The target is an IS200/IS605 family transposase from Planctomycetota; the sequence shown may be one domain of it.

Target sequence: MAAHIQLLYHLVFSTKERKPLLRNDELRETVWDYMAGVAHNLQGNALRIGGYYDHAHVLVRIPAKQAVSDFVRQLKCNTSKYINEEKRIQLKFHWQDGYGAFTVSNSQKQSVIDYIDRQLDHHRMRTFKEEYLAMLEAHEVEYDPKYIWE

Starting minibinder, 91 residues: DAIDYAISLFEGGYDTAEEGADLLQKKFKKLSSKDKKKFVKELAKKAAKLFKKNGMGKIQFYFSDDDDDAEDMLFIIIEFLRFFADWKKNR

Predicted complex (target, then binder):
């Protein structure tokens, strides 16, 4: 029996201009689920999908014979078409054209999964901290950046 | 230079990763549109070298021809650098 070779990638890409088009929790989870289905139809296997209001993190196995750029292009195109045809948002949904891709070893797999699972909370916490500091600066409140969150 | 210093902050682990991210964002914000694109391409190259140096996998960034994409690409590169810092802590 011939061995089947699949390569594991961590993909990251954002909505165009980082518009927060995936703010709604139910919509975002539906999009991740749909994206996993698209990956499967492209002969891949999504192990985890997550992200935030303005970007996606995808951990996916892709057949070694398939170019990553073609896989990403089709994943984006099919997903954006779905979002726009379902009329779940009032604005037209677009992904940015660019992306990042990182090859993942089996030893790194769980670390990437855990990182993807933390993305929603991580970005919410960073946004909260940025807004709080902006408020303190607007009211000329002194603070020590080193200790403010301790 | 600012990119090299920021890379060293991500190498320091997650404790200094956000300082590195803030430095890159502040430097980027002050650049002209032309220099913004050059900045993110240089950053991408150094991020890829950082991953390779540490025995991690290959990282590649696809840049569109649209000059307006530089901020989106900066964000993506920083997301990978944050992952590096997280991975290094849990190694």
């Amino acid at each position: 029996m011939a061995a089947h070779i699949q390569l594991l990638y961590h993909l990251v890409f954002s909505t165009k201009e980082r518009k927060p088009l995936l703010r709604n929790d139910e919509l975002r989870e539906t999009v991740w689920d749909y994206m996993a289905g698209v990956a499967h139809n492209l002969q891949g296997n999504a192990l985890r999908i997550g992200g935030y209001y303005d970007h996606a993190h995808v951990l996916v196995r892709i057949p070694a014979k398939q170019a990553v750029s073609d896989f990403v292009r089709q994943l984006k195109c099919n997903t954006s078409k779905y979002i726009n045809e379902e009329k779940r948002i009032q604005l037209k949904f677009h992904w940015q054209d660019g992306y990042g891709a990182f090859t993942v070893s089996n030893s790194q797999k769980q670390s990437v999964i855990d990182y993807i699972d933390r993305q929603l909370d991580h970005h919410r916490m960073r946004t909260f901290k940025e807004e709080y500091l902006a408020m303190l600066e607007a009211h000329e409140v002194e603070y020590d950046p080193k200790y403010i969150w301790e | 230079d600012a990119i090299d210093y920021a890379i060293s902050l991500f190498e320091g682990g997650y404790d200094t990763a956000e300082e590195g991210a803030d430095l890159l964002q502040k430097k980027f914000k002050k650049l002209s549109s032309k220099d913004k694109k050059k900045f993110v391409k240089e950053l991408a190259k150094k991020a890829a070298k950082l991953f390779k140096k540490n025995g991690m996998g290959k990282i590649q960034f696809y840049f569109s021809d649209d000059d307006d994409d530089a901020e989106d690409m900066l964000f993506i590169i920083i997301e990978f650098l944050r992952f590096f810092a997280d991975w290094k802590k849990n190694r």

The structures described here, and the direction of every change in binding, were predicted by computation and have not been confirmed by measurement.

## Trial 1: aspartate in place of Glu79

The template, the best design so far, was at this point the starting design. Its Glu79 sits on helix 4 of the binder, where the side chain hydrogen-bonded to the target's His57 and His123, and the residue's backbone made a further hydrogen bond to the target's Tyr115. Aspartate keeps the negative charge on a shorter side chain.

The swap was predicted to diminish binding by a large margin, so the template stayed as it was. The variant gave no dependable model of the complex, so its new contacts cannot be read. A likely reason is reach: the shorter acid may not serve both histidines.

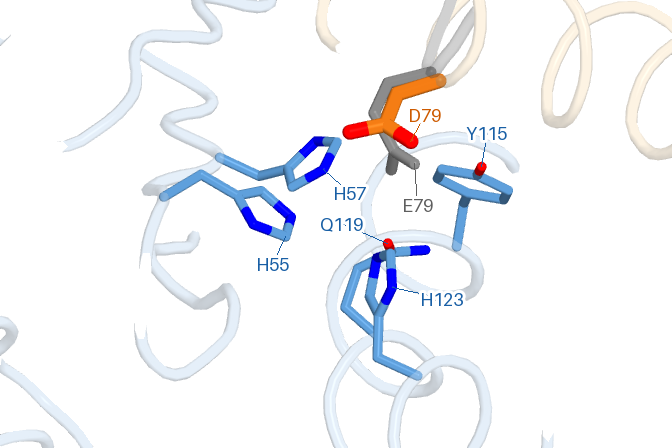
Aspartate (orange) in place of the binder's Glu79 (gray), laid onto the earlier design's pose, with the target's His55, His57, Tyr115, Gln119 and His123 in blue. Here and below, any dashes link polar atoms that lie close in one sampled model; the text goes by what most predictions agree on, which may be fewer bonds.

## Trial 2: lysine in place of Gln25, glutamine in place of Arg82

Both binder residues lie near the target's Arg126. Gln25, on helix 2, hydrogen-bonded to it, while Arg82, on helix 4, placed a second positive charge close by. The two swaps moved a positive charge from one position to the other.

Together they were predicted to diminish binding greatly, and the template was kept. The modelled complex was too uncertain to show what either new side chain touched. Lysine at position 25 would probably be repelled by Arg126, but the pair was tested only together, so the loss cannot be assigned to either swap.

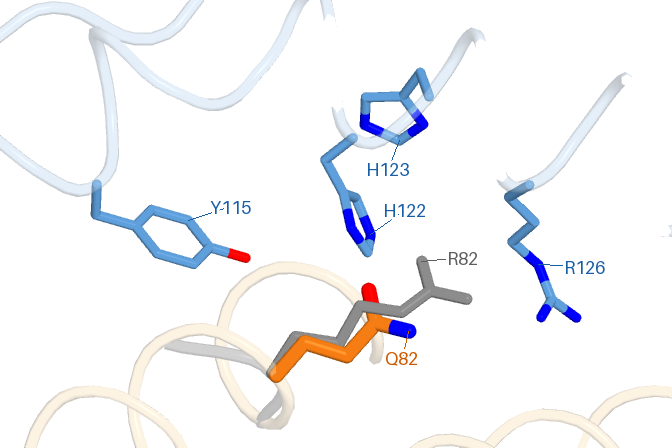
Glutamine in place of Arg82, laid onto the earlier design's pose, with the target's Tyr115, His122, His123 and Arg126.

## Trial 3: tyrosine in place of Phe75

Phe75, on helix 4 of the binder, packed against the target's Arg18, His55 and His123. Tyrosine keeps the aromatic ring and adds a hydroxyl group.

This swap was predicted to diminish binding, though not drastically, and the template did not change. In the model, Tyr75 still lay against Arg18 and His55 and gained hydrogen bonds to the target's Asp54 and His55, but its contact with His123 was gone. Elsewhere, the binder's Glu71 formed a salt bridge with Arg18. On paper the contacts gained outnumber the one lost, so they do not explain the result; the cost of placing a polar hydroxyl here is one possibility.

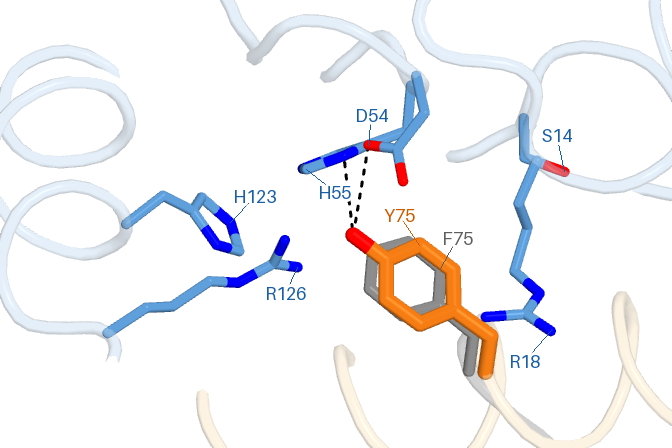
Tyrosine in place of Phe75, with the target's Ser14, Arg18, Asp54, His55, His123 and Arg126.

## Trial 4: alanine in place of Gln60, phenylalanine in place of Met73

Gln60 sits on strand 1 of the binder, which pairs with a strand of the target; its backbone hydrogen-bonded with the backbone of the target's Ala101. Met73, on helix 4, packed on the target's Gly98.

The double swap was predicted to diminish binding severely, leaving the template in place. No trustworthy arrangement of the complex emerged. Alanine still has the backbone needed for strand pairing, so the bulkier, more rigid ring at position 73 may be the greater problem, but this trial cannot separate the two.

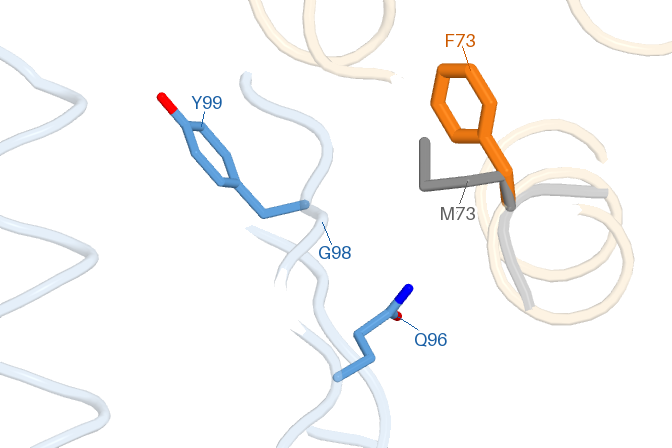
Phenylalanine in place of Met73, laid onto the earlier design's pose, with the target's Gln96, Gly98 and Tyr99.

## Trial 5: tyrosine in place of Met56, threonine in place of Phe61

Met56, in the loop before strand 1 of the binder, packed on the target's Phe102. Phe61, on the strand itself, covered the target's Gly100.

The combination was predicted to diminish binding by a wide margin, and the template carried on unchanged. The variant's pose was too poorly defined for its contacts to be compared. Threonine is much smaller than phenylalanine and lacks its ring, so lost hydrophobic cover over Gly100 is a plausible contributor, with the effect of Tyr56 unresolved.

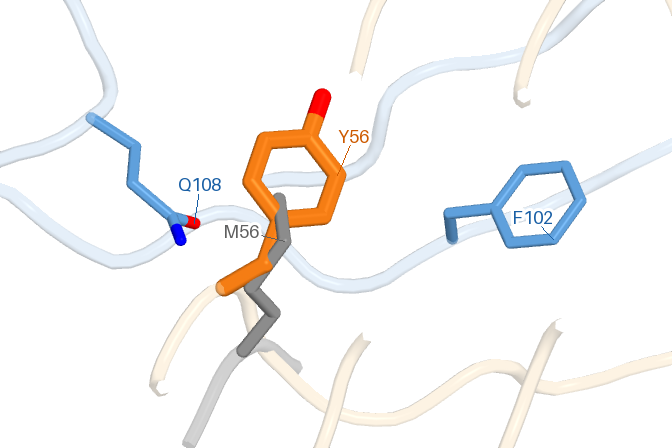
Tyrosine in place of Met56, with the target's Phe102 and Gln108.

## Trial 6: tryptophan in place of Phe61, serine in place of Ile76

Here Phe61, the strand residue packed on the target's Gly100, was given a larger aromatic ring. Ile76, on helix 4 of the binder, had packed against the target's Val12 and Phe13, and serine put a small polar group there.

The pair was predicted to diminish binding strongly; the template remained the same. Once more the complex could not be modelled with confidence. Serine offers little to a hydrophobic patch such as Val12 and Phe13, which may account for part of the loss, while the share due to Trp61 is unknown.

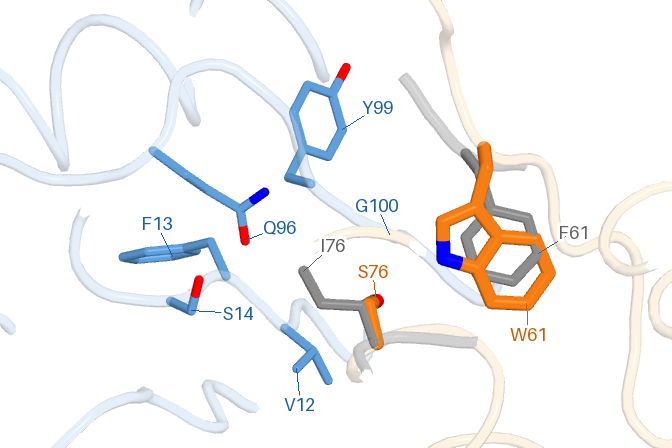
Serine in place of Ile76 and tryptophan in place of Phe61, laid onto the earlier design's pose, with the target's Val12, Phe13, Ser14, Gln96, Tyr99 and Gly100.

## Trial 7: phenylalanine in place of Asp86

Asp86 lies toward the end of helix 4 of the binder. It packed on the target's Tyr115 and made a salt bridge with the target's Arg118, a link that phenylalanine cannot form.

Predicted binding was about the same, so the template was not replaced. Phe86 packed on the target's Asp114, Tyr115 and Arg118. Nearby, the binder's Tyr14 both hydrogen-bonded to and packed on Arg118, and its Trp87 reached the target's Gln108. The added packing probably offset the lost salt bridge.

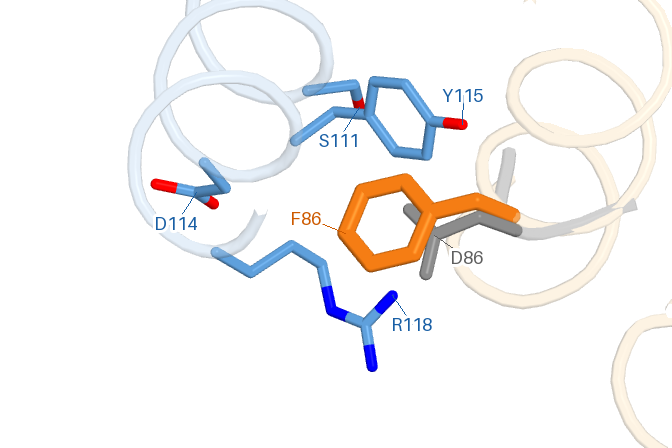
Phenylalanine in place of Asp86, with the target's Ser111, Asp114, Tyr115 and Arg118.

## Trial 8: leucine in place of Ile76

At position 76 of helix 4, where the binder's isoleucine packed on the target's Val12 and Phe13, leucine keeps the size and hydrophobic character and changes only where the side chain branches.

The swap was predicted to diminish binding, and the template was retained. The model did not settle on a reliable pose, so there are no new contacts to consult. With size and polarity matched, the difference in shape is the likeliest cause.

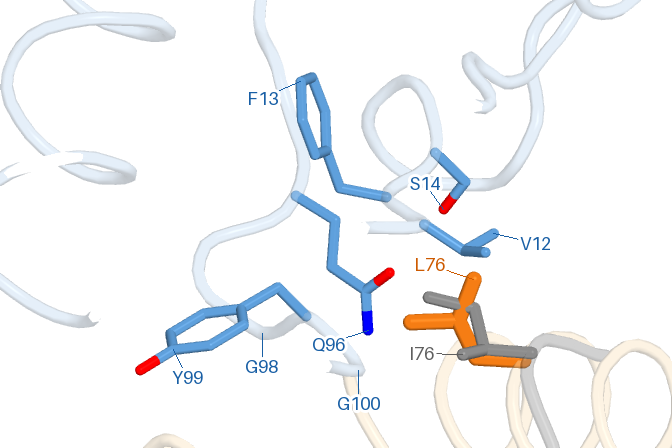
Leucine in place of Ile76, with the target's Val12, Phe13, Ser14, Gln96, Gly98, Tyr99 and Gly100.

## Trial 9: tyrosine in place of Met73, asparagine in place of Glu79

Both residues are on helix 4 of the binder. Met73 packed on the target's Gly98; Glu79 hydrogen-bonded to His57 and His123 through its side chain and to Tyr115 through its backbone. Asparagine is both shorter than glutamate and uncharged.

Together the swaps were predicted to diminish binding very markedly, and the template held. The contacts of the variant could not be determined. Losing the acid beside two histidines is a reasonable suspect, although Tyr73 may have contributed as well.

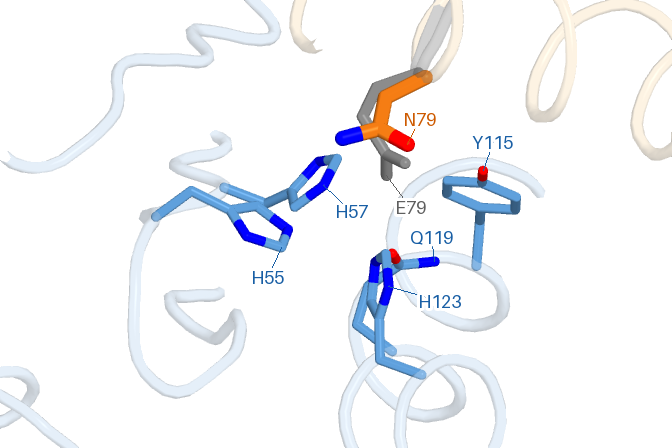
Asparagine in place of Glu79, laid onto the earlier design's pose, with the target's His55, His57, Tyr115, Gln119 and His123.

## Trial 10: isoleucine in place of Arg82

Arg82, on helix 4 of the binder, had its positive charge close to that of the target's Arg126. Isoleucine removes the charge and leaves a shorter, hydrophobic side chain.

Despite relieving that apparent repulsion, the swap was predicted to diminish binding, and the template stood. Ile82 made only marginal contact with the target's Tyr115. Elsewhere, the binder's Phe51 lost its packing on the target's Phe102, Phe80 lost its contact with Ala101, and Asp66 came close to the like-charged Asp97. The lost packing is consistent with weaker predicted binding, but why a change at position 82 would cause it is unclear.

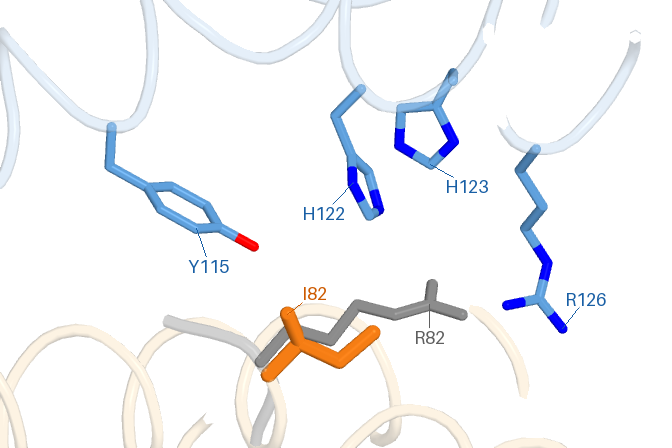
Isoleucine in place of Arg82, with the target's Tyr115, His122, His123 and Arg126.

## Trial 11: tyrosine in place of Phe51, glutamate in place of Tyr62

Phe51, on helix 3 of the binder, packed on the target's Phe102. Tyr62, on strand 1, packed on the target's Asp97 and Tyr99 and paired with Tyr99 backbone to backbone.

The two swaps together were predicted to boost binding, and the design carrying both became the new template. Tyr51 still packed on Phe102, and Glu62 kept the backbone pairing and the packing on Tyr99, though not the contact with Asp97. The binder's Phe83 now also packed on the target's Ser111, while Met56 lost its contact with Phe102 and Asp66 sat near the like-charged Asp97. These mixed changes do not explain the gain, nor show which swap mattered.

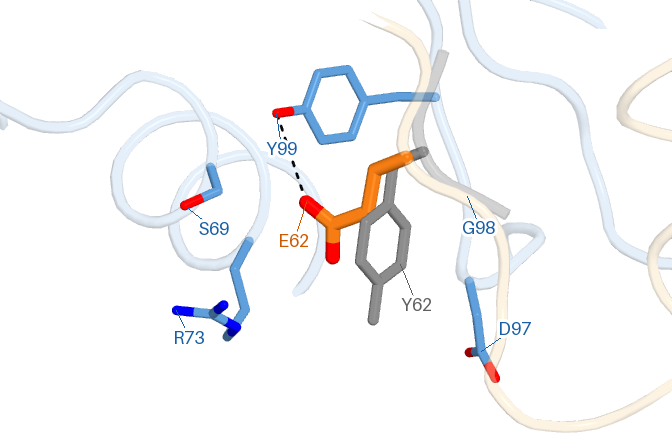
Glutamate in place of Tyr62, with the target's Ser69, Arg73, Asp97, Gly98 and Tyr99.

## Trial 12: glycine in place of Asp68, methionine in place of Phe83

Asp68, in the loop leading into helix 4 of the binder, made a salt bridge with the target's Lys16. Phe83, on that helix, packed on the target's Phe102, Ser111, Val112 and Tyr115.

This pair was predicted to diminish binding heavily, and the trial 11 template was kept. No convincing pose was available for the variant. Glycine has no charge to offer Lys16, and methionine has no aromatic ring to set against Phe102 and Tyr115; either loss, or both, could be responsible.

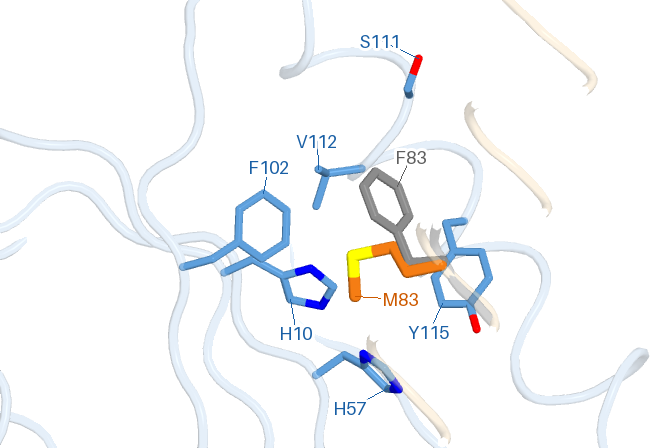
Methionine in place of Phe83, laid onto the earlier design's pose, with the target's His10, His57, Phe102, Ser111, Val112 and Tyr115.

## Trial 13: phenylalanine in place of Met73, asparagine in place of Phe75

Met73 and Phe75 are near neighbors on helix 4 of the binder. The first packed on the target's Gly98, the second on Arg18, His55 and His123.

The combined swaps were predicted to diminish binding to a large degree, with no change to the template. The modelled interface was again too uncertain to interpret. Asparagine replaces a hydrophobic ring with a small polar group, a likely source of loss, but Phe73 cannot be excluded.

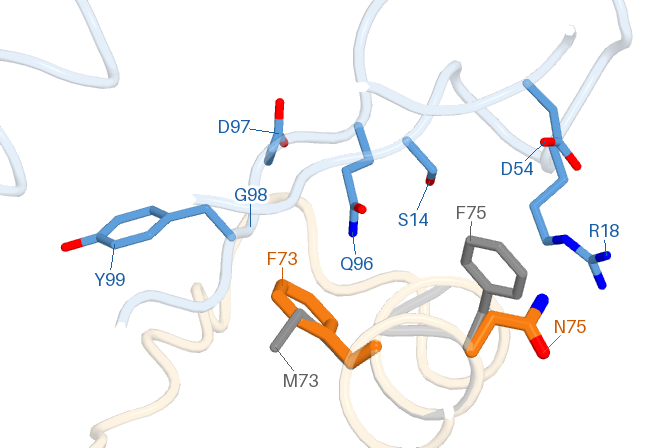
Asparagine in place of Phe75 and phenylalanine in place of Met73, laid onto the earlier design's pose, with the target's Ser14, Arg18, Asp54, Gln96, Asp97, Gly98 and Tyr99.

## Trial 14: leucine in place of Ile59

Ile59, on strand 1 of the binder, packed on the target's Phe102. Leucine is equally hydrophobic but branches differently.

The swap was predicted to boost binding, and the design with Leu59 became the template. Leu59 still packed on Phe102, now joined there by the binder's Met56. Glu79 also packed on the target's His57 and Arg82 on Tyr115, while one of Lys58's backbone hydrogen bonds to the target's Thr103 disappeared. Fuller hydrophobic cover of Phe102 is the likely benefit.

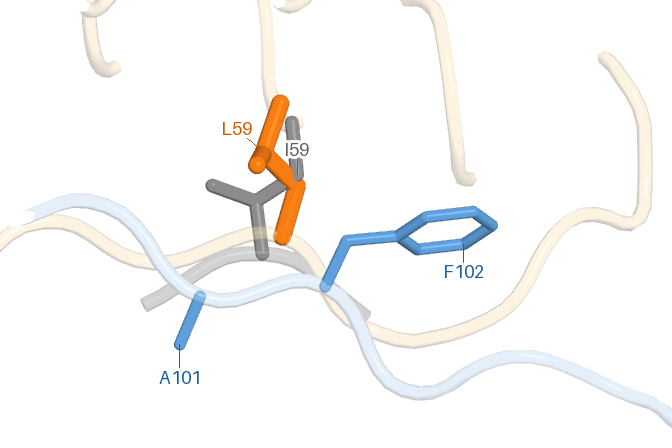
Leucine in place of Ile59, with the target's Ala101 and Phe102.

## Trial 15: alanine in place of Glu62, aspartate in place of Glu79

Glu62, on strand 1 of the binder, paired with the target's Tyr99 through its backbone, made another hydrogen bond to it, and packed on it. Glu79, on helix 4, bonded to His57 and His123, packed on His57, and reached Tyr115 through its backbone.

The double swap was predicted to diminish binding profoundly, and the trial 14 template remained. The variant's contacts could not be established. Aspartate at position 79 had brought a large predicted loss by itself in trial 1, so it may suffice as an explanation here, which leaves the effect of Ala62 unknown.

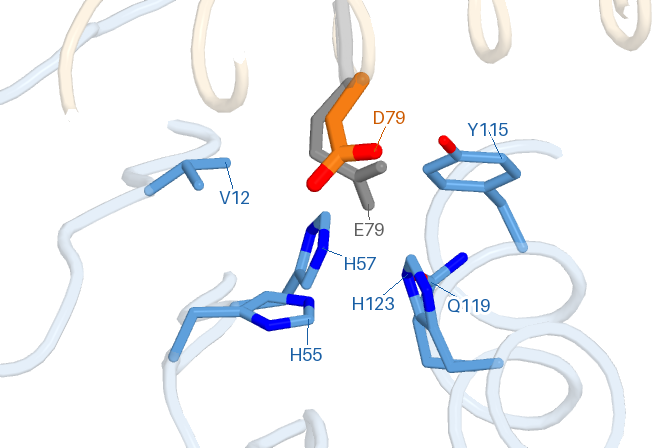
Aspartate in place of Glu79, laid onto the earlier design's pose, with the target's Val12, His55, His57, Tyr115, Gln119 and His123.

## Trial 16: tyrosine in place of Asp86

Asp86, near the end of helix 4 of the binder, again combined packing on the target's Tyr115 with a salt bridge to Arg118. Tyrosine gives up the charge for a ring with a hydroxyl group.

Predicted binding was essentially unchanged, so the template was not updated. Tyr86 packed on both Tyr115 and Arg118. The binder's Lys58 regained its backbone hydrogen bond to Thr103, but Glu79 lost its packing on His57 and its backbone bond to Tyr115, and Arg82 lost its contact with Tyr115. Aromatic packing probably made up for the missing salt bridge, as with phenylalanine in trial 7.

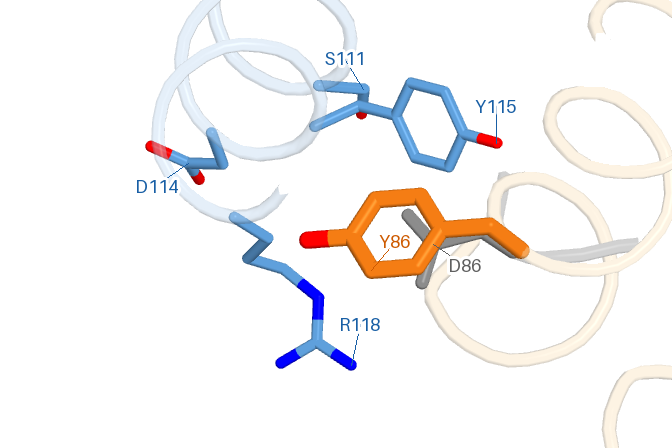
Tyrosine in place of Asp86, with the target's Ser111, Asp114, Tyr115 and Arg118.

## Trial 17: leucine in place of Met56, methionine in place of Asp69

Met56, in the loop before strand 1 of the binder, packed on the target's Phe102. Asp69, at the start of helix 4, lay against the target's Gln96.

Together the swaps were predicted to boost binding, and the design carrying them became the template. Leu56 packed on Phe102 and Gln108, and Met69 on Gln96, Asp97 and Gly98. The binder's Gly55 gained a backbone hydrogen bond to Gln108, and Asp66 a salt bridge with the target's Lys16. Against this, Asp68 came near the like-charged Glu17, and Glu79, Arg82 and Trp87 lost packing on His57, Tyr115 and Gln108. Broader contact from two uncharged side chains is the likely advantage, but their shares cannot be separated.

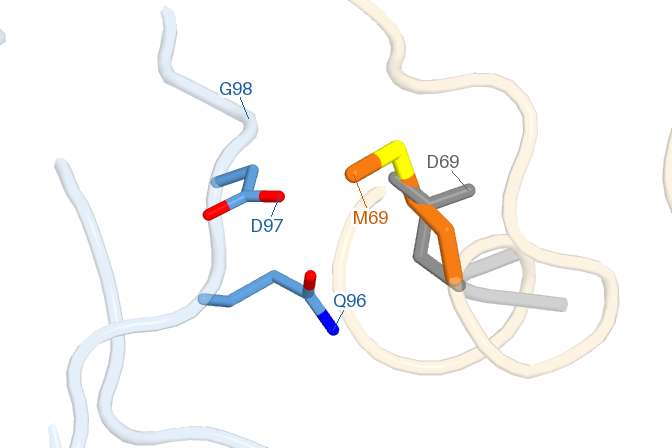
Methionine in place of Asp69, with the target's Gln96, Asp97 and Gly98.

## The final design

The best design overall was the one from trial 17. It differs from the start by Tyr51, Leu56, Leu59, Glu62 and Met69, and was predicted to bind far better than the starting design.

Final binder sequence: DAIDYAISLFEGGYDTAEEGADLLQKKFKKLSSKDKKKFVKELAKKAAKLYKKNGLGKLQFEFSDDDDMAEDMLFIIIEFLRFFADWKKNR

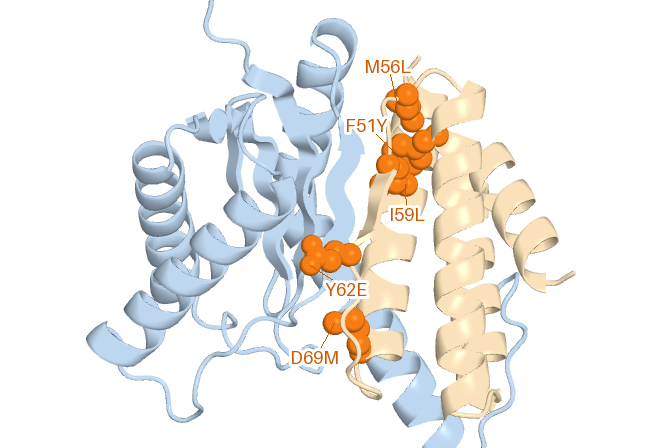
The whole final complex, with the target in pale blue, the binder in pale orange, and the side chains that differ from the start as orange spheres.

## What this target wants from a binder

The predictions favor a strand and a helix working together. Strand 1 of the binder pairs with the target's strand around Tyr99 to Thr103, and helix 4 lies across the neighboring surface.

The clearest demands are on helix 4. Position 79 favors glutamate, facing His57 and His123: aspartate alone brought a large predicted loss, and asparagine did no better in a pair. Position 76 favors isoleucine against Val12 and Phe13, since even leucine was worse. Position 75 favors phenylalanine over tyrosine. Position 82 favors arginine over isoleucine, despite the nearby Arg126, for reasons the contacts leave open. Position 86 is tolerant: aspartate, phenylalanine and tyrosine were predicted to be about equal.

Around Phe102, hydrophobic side chains are favored. Leucine at position 59 helped by itself; leucine at position 56 helped only as tested alongside Met69, which covers Gln96 to Gly98. Tyr51 and Glu62 also came as a pair, so their separate worth is unknown.

Other lessons are more tentative, because the swaps were tested only in company. Keeping Phe61, Met73 and Phe83 looks prudent, as does keeping Asp68 opposite Lys16. On helix 2, Glu18 and Asp22 form salt bridges with Arg126 in the final model but were never varied; added positive charge at position 25 is best avoided. Overall, the predictions advise against shortening the acid at 79 or placing small polar side chains where the helix meets hydrophobic or aromatic parts of the target.